Editing a minibinder against an Aspergillus Apple domain-containing protein

The target was an Apple domain-containing protein from Aspergillus.

Target sequence: MLFTTSLLHLAAIFCSLTLATASADCLSELTYNEFASFNGAPITFKYGLLNATACGQYCERVKGCQAWSYVEGGGECDLYSSPALSTTVIHQFAHGRCSDSPVEQN

Starting binder sequence: MKYTLKFKAKKLNRAQRALFYLAKKNGVKNLKPFKPFLNESENEDLYKLELKGDEVTLEIKEPFTKEDFEEIRKEVKEQ

A model of the two together, with the target as the first chain:
């Protein structure tokens, strides 16, 4: 009785850890000093985030987020459901996309 | 008719958000003109955006109204 119960609990813990490591990664394509423009309004946004990494992590926690844009000063983080259309060099901005984002059109 | 606004580049996300909302409100659906800073003329029918140093000049044309302009101005002047 006790051995079988212990084995089931250990297997559940292992599966949970494995699932946690498969989460989407929205930080691997972080790019500084670029303003990104999108073909739509953000799905959500917030202010007061400390840095671009925090914005990308916020995107990882929001269902449907596939890209993000961050600006210094007010710590504004805008989340989007599709990748950026274009970028231009502006030092106050950063952006990124998630590893499971849809491929570009074509 | 056109309206012109100047603001700091750090407000660009606010401006972009407002512009997209207002374009949708005015019935502009497949909006290629929502690619600010493209070095192409496709946006000049609706708006024109210029960056010099840290200052943005935004010019808004028809179908945007004076009320639309004031909404963008409010978004970029606060804080």

All structures and effects on binding were computed rather than measured, with each outcome reflecting how a predicted interface was rated.

1. The mutant K10R/N13G/L31I/L51V ranked far lower than the starting design, which remained the parent sequence. Binder Asn13 had hydrogen-bonded to target Ser69 and rested against Phe93, and binder Leu51 had lain against target Ile90, whereas the other edited residues only grazed the target. The mutant could not be placed reliably. Glycine removes the side chain and tends to destabilize a helix, making N13G a plausible but unproven cause.

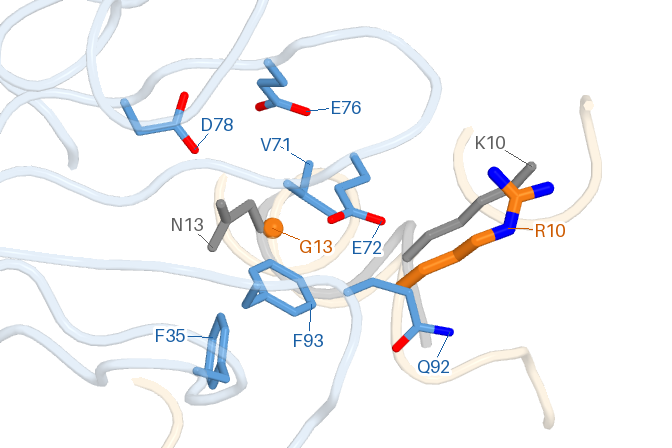
Edits N13G and K10R are shown with old side chains in gray, new ones in orange and target residues, including Val71, Glu72 and Phe93, in blue. The close-ups each come from a single predicted structure, whose polar contacts are dashed; the text follows the consensus of the predictions, so the two can differ.

2. With R17L alone, predicted binding was far weaker. From the binder's first helix, Arg17 had lain against target Pro42 and Phe45, hydrogen-bonded to Tyr47 and formed salt bridges with Glu76 and Asp78. Leucine offers nonpolar surface but neither charge nor side-chain hydrogen bonds, which probably explains why no dependable binding mode emerged.

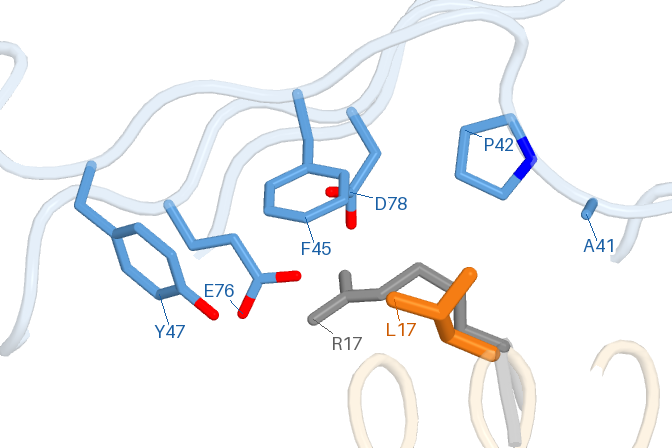
Edit R17L is shown with target Pro42, Phe45, Tyr47, Glu76 and Asp78.

3. L12G/R17K had far lower predicted affinity, and its position on the target was uncertain. Glycine removed the binder side chain that had met target Phe35 and Phe93. Lysine kept the positive charge of binder Arg17, but lacks the flat guanidinium group that can engage several partners at once. Either loss could have been responsible.

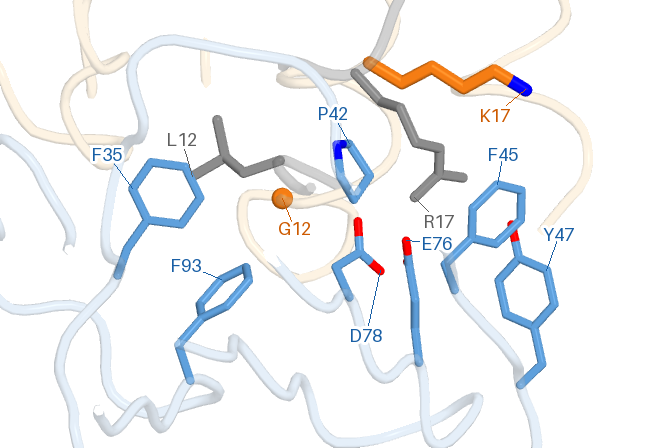
Edits R17K and L12G are laid onto the parent's pose, with target Phe35, Glu76, Asp78 and Phe93.

4. N13H/F20Q ranked lower than the parent sequence. Binder His13 stayed against target Phe93, reached Val71 and hydrogen-bonded to Glu76 in place of Ser69. Binder Gln20 covered target Gly40 and Ala41 as phenylalanine had, while binder Arg14 lost its contact with target Tyr47. The cost may have come from the bulkier histidine or the more polar glutamine.

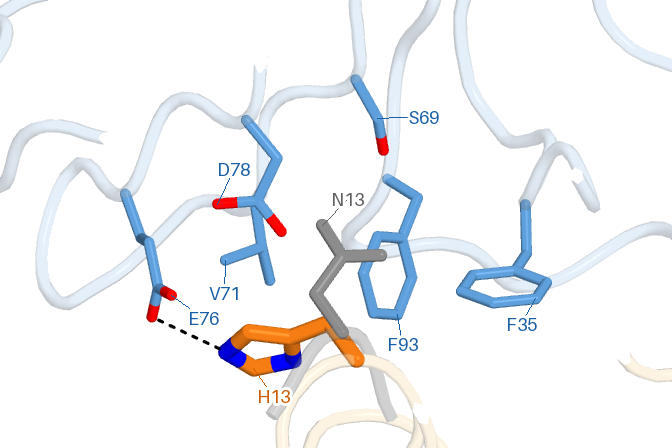
Edit N13H is shown with target Ser69, Val71, Glu76 and Phe93.

5. Predicted binding was far weaker for R14K/R17F/F37W/L51I, which yielded no trustworthy complex. In the parent, binder Arg14 had contacted target Tyr47, binder Phe37 had met target Thr88 and Ile90, and binder Leu51 had shared that isoleucine. Losing the salt bridges of binder Arg17 was a likely contributor, although the edits were not separated.

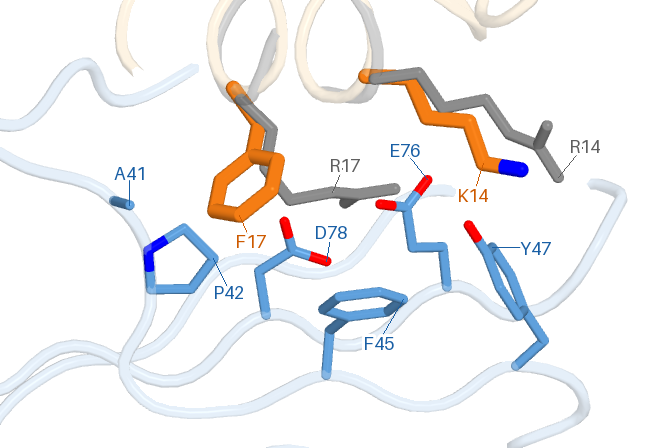
Edits R17F and R14K are laid onto the parent's pose, with target Phe45, Tyr47, Glu76 and Asp78.

6. The single edit E50K ranked higher, and this mutant became the parent sequence. Position 50, in the binder's third strand, made no lasting target contact as glutamate or lysine. Reversing the charge may have affected the binder's fold or long-range electrostatics, but the contacts did not explain the gain.

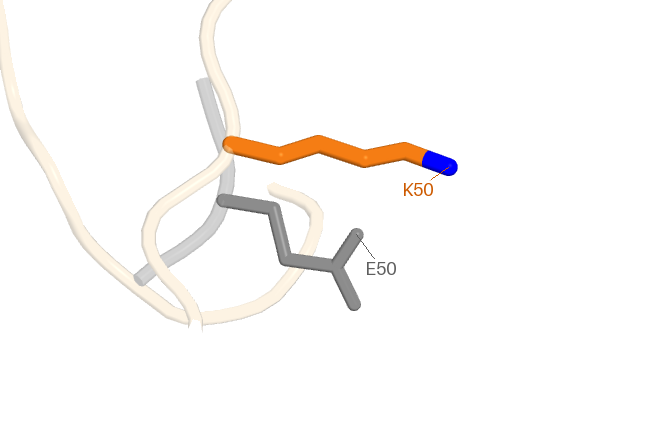
Edit E50K is shown, with no target residue near enough to draw.

7. N13H/K35E/L51I/D54H ranked far lower than the new parent sequence and had no reliable placement. Binder Asn13 had engaged target Ser69 and Asp78, and binder Leu51 had met target Ile90. In the binder's loops, Lys35 had only brushed target Ser37 and Ser86, and Asp54 target Gln92. N13H and L51I had each appeared in an earlier lower-ranking mutant, but neither had been isolated.

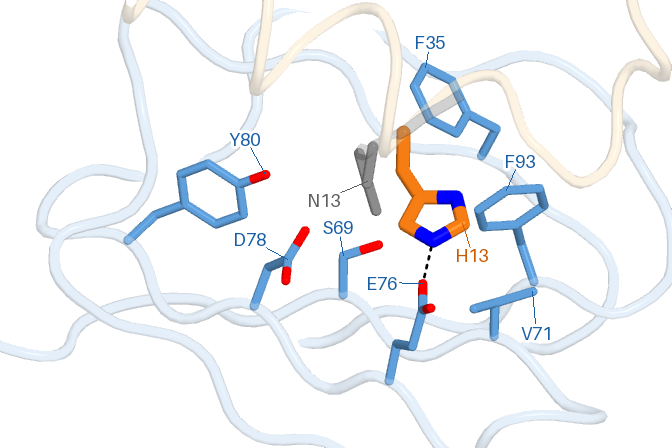
Edit N13H is shown with target Ser69, Asp78, Tyr80 and Phe93.

8. For S41F/R73E, predicted affinity was far lower, and the binding mode was unresolved. Neither binder Ser41, in a loop, nor Arg73, in the second helix, had touched the target consistently. Lost contacts therefore offered no explanation, though a disturbance of the binder's own structure was possible.

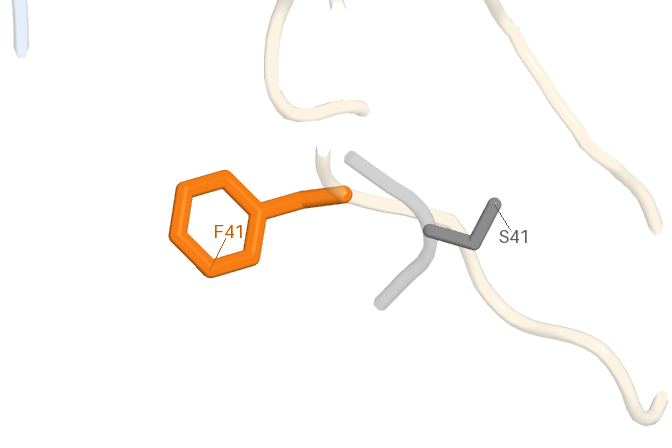
Edit S41F is laid onto the parent's pose, with no target residue near enough to draw.

9. P36S/F37Q weakened predicted binding. The binder loop had set Pro36 against target Phe35 and Phe37 against target Thr88. Serine only skimmed target Ser37, Thr87 and Thr88, and glutamine scarcely reached Thr88. A new contact between binder Ala9 and target Ile90 apparently did not compensate, suggesting that this loop benefited from rigid, nonpolar side chains.

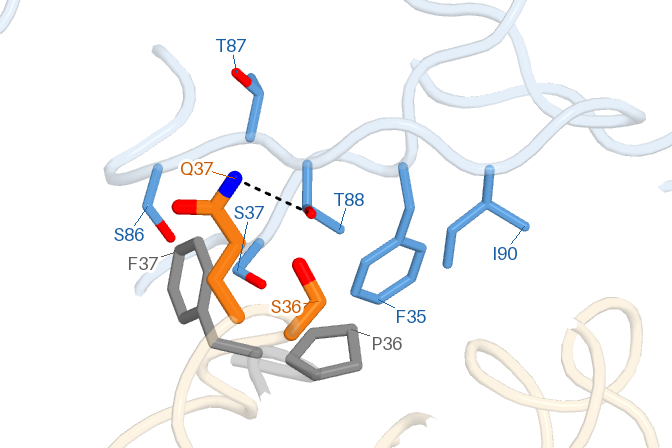
Edits P36S and F37Q are shown with target Phe35, Ser37, Thr87 and Thr88.

10. Predicted affinity was higher for N26H/L38E, and both edits joined E50K in the parent sequence. Neither position 26, in the binder's first helix, nor loop position 38 held a steady target contact before or after. Binder Leu12 gained contact with target Phe93, so the benefit may have been indirect, and it could not be assigned to either edit.

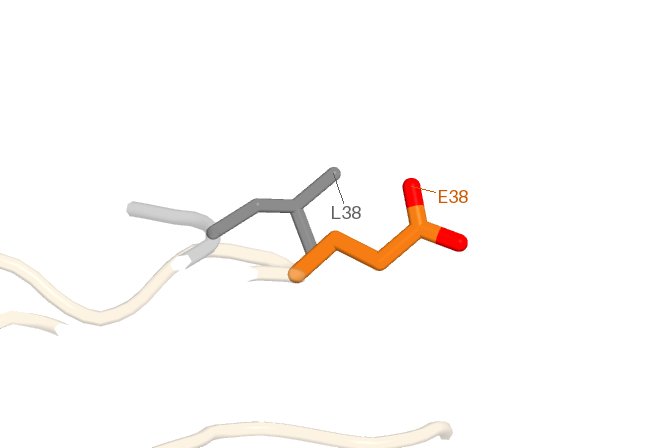
Edit L38E is shown, with no target residue near enough to draw.

11. R14F ranked far lower than this parent sequence. Binder Arg14 had rested against target Tyr47 and formed a salt bridge with Glu76, whereas phenylalanine made only glancing contact with either. Binder Pro33 also shifted from target Ser37 to Asn39. An aromatic ring seemed a poor substitute for a long, positive side chain beside this acidic patch.

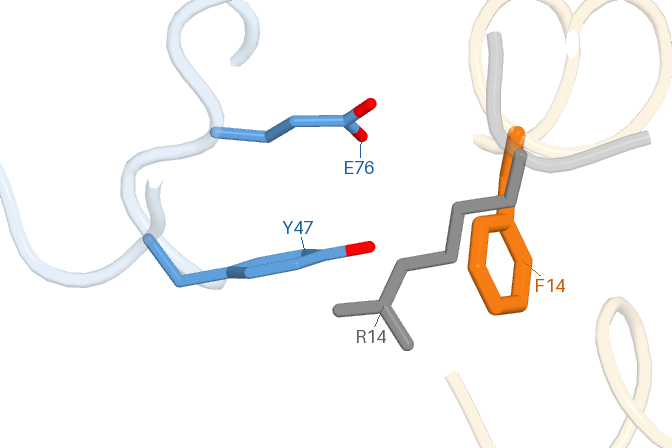
Edit R14F is shown with target Tyr47 and Glu76.

12. Y21R/K32E/E42Q/R73E gave stronger predicted binding and became the parent sequence. These edits altered charges in the binder's first helix, a loop, the second strand and the second helix, respectively, all without steady target contact. Binder Pro33 lost its contact with target Ser37, which did not explain the gain. The presence of R73E here pointed to S41F as the likelier problem in mutant 8, although the backgrounds differed.

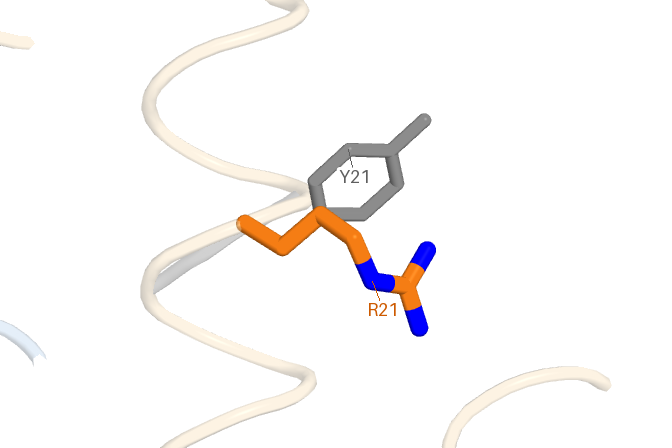
Edit Y21R is shown, with no target residue near enough to draw.

13. With L12V/R17I, predicted affinity was far lower and no convincing complex formed. Binder Leu12 had lain against target Phe35 and Phe93, which the shorter valine might reach less well. Isoleucine could not replace the salt bridges from binder Arg17 to target Glu76 and Asp78. Both replacements are also beta-branched, a shape less suited to helices.

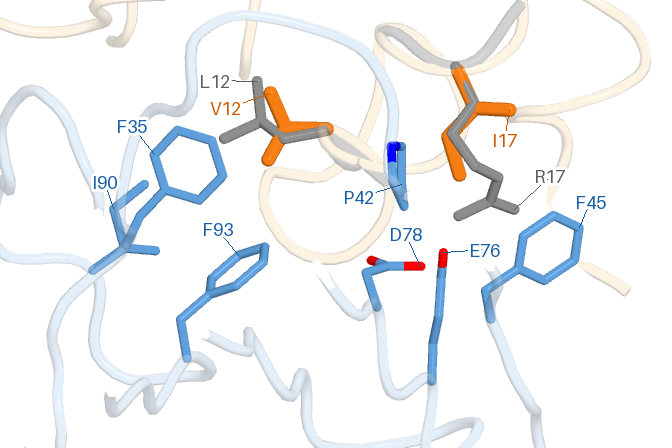
Edits R17I and L12V are shown with target Phe35, Glu76, Asp78 and Phe93.

14. N13G/F20V ranked far lower, and its placement was doubtful. Glycine removed the binder side chain that had hydrogen-bonded to target Ser69 and touched Asp78, while valine offered less surface to cover target Gly40 and Ala41. Lost contacts, a less stable first helix or both may have contributed.

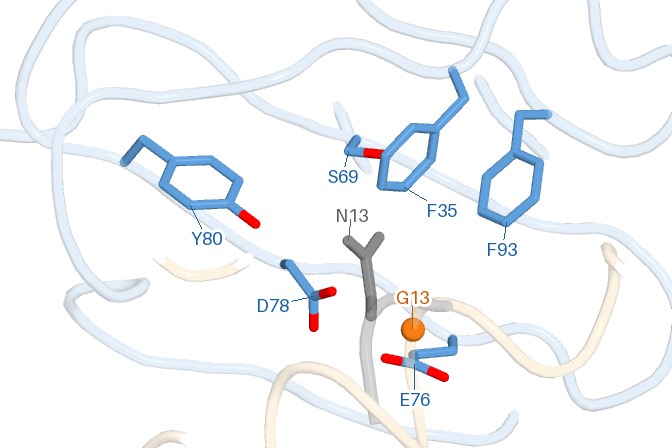
Edit N13G is shown with target Ser69, Asp78 and Phe93.

15. F34I made predicted binding far weaker. The backbone of this binder loop residue kept its hydrogen bond to target Ser37, isoleucine added contact with target Phe35, and binder Pro36 reached target Thr88. The contacts thus did not account for the drop. The phenylalanine ring may have supported the loop's shape.

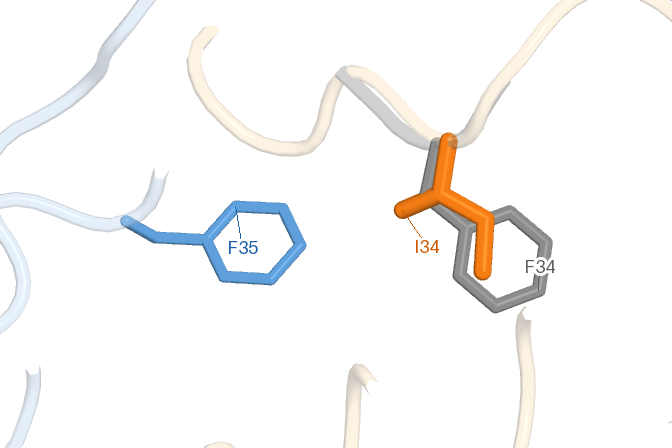
Edit F34I is shown with target Phe35.

16. R17Y ranked far lower than the parent sequence. Binder Tyr17 lay against target Ala41 and Pro42, but lacked arginine's contact with Phe45, hydrogen bond to Tyr47 and salt bridges to Glu76 and Asp78. Binder Phe20 also lost contact with target Ala41. Bulk and a hydroxyl group apparently could not replace the charged guanidinium.

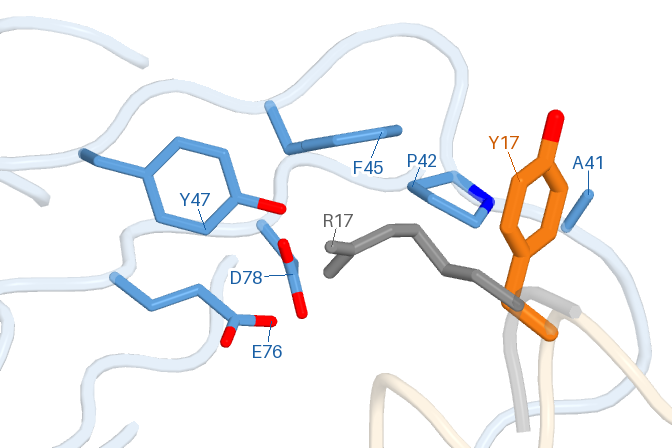
Edit R17Y is shown with target Ala41, Pro42, Tyr47, Glu76 and Asp78.

The best design was mutant 12, carrying Y21R/N26H/K32E/L38E/E42Q/E50K/R73E. It ranked far higher than the starting design, and its interface was predicted with confidence.

Final binder sequence: MKYTLKFKAKKLNRAQRALFRLAKKHGVKNLEPFKPFENESQNEDLYKLKLKGDEVTLEIKEPFTKEDFEEIEKEVKEQ

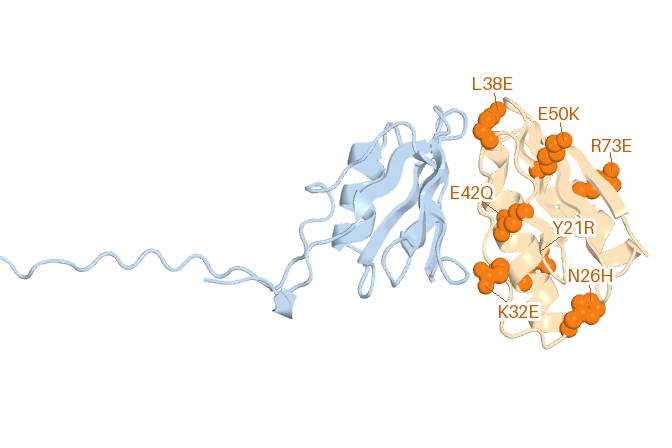
The final complex is shown with the target in pale blue, the binder in pale orange and side chains that differ from the start as orange spheres.

Against this target, the predictions favored a helix presenting arginines to the patch around target Tyr47, Glu76 and Asp78. Every mutant replacing binder Arg17 ranked far lower, as did phenylalanine in place of Arg14. On the less direct evidence of combined edits, they also favored nonpolar Leu12 against target Phe35 and Phe93, small, polar Asn13 at target Ser69, and aromatic Phe20 over target Gly40 and Ala41.

In the binder's loop, the predictions favored keeping aromatic Phe34, along with Pro36 and Phe37 against target Phe35 and Thr88. Binder Pro33, Leu51 and Asp54 completed the interface at target Phe38, Ile90 and Gln92, respectively, but were never tested alone. The changes to avoid were loss of the interface arginines and, more tentatively, glycine or beta-branched residues on the helix's binding face and polar replacements at binder positions 36 and 37. Every predicted gain came from keeping the contact residues and editing positions outside the interface, mostly by changing their charge.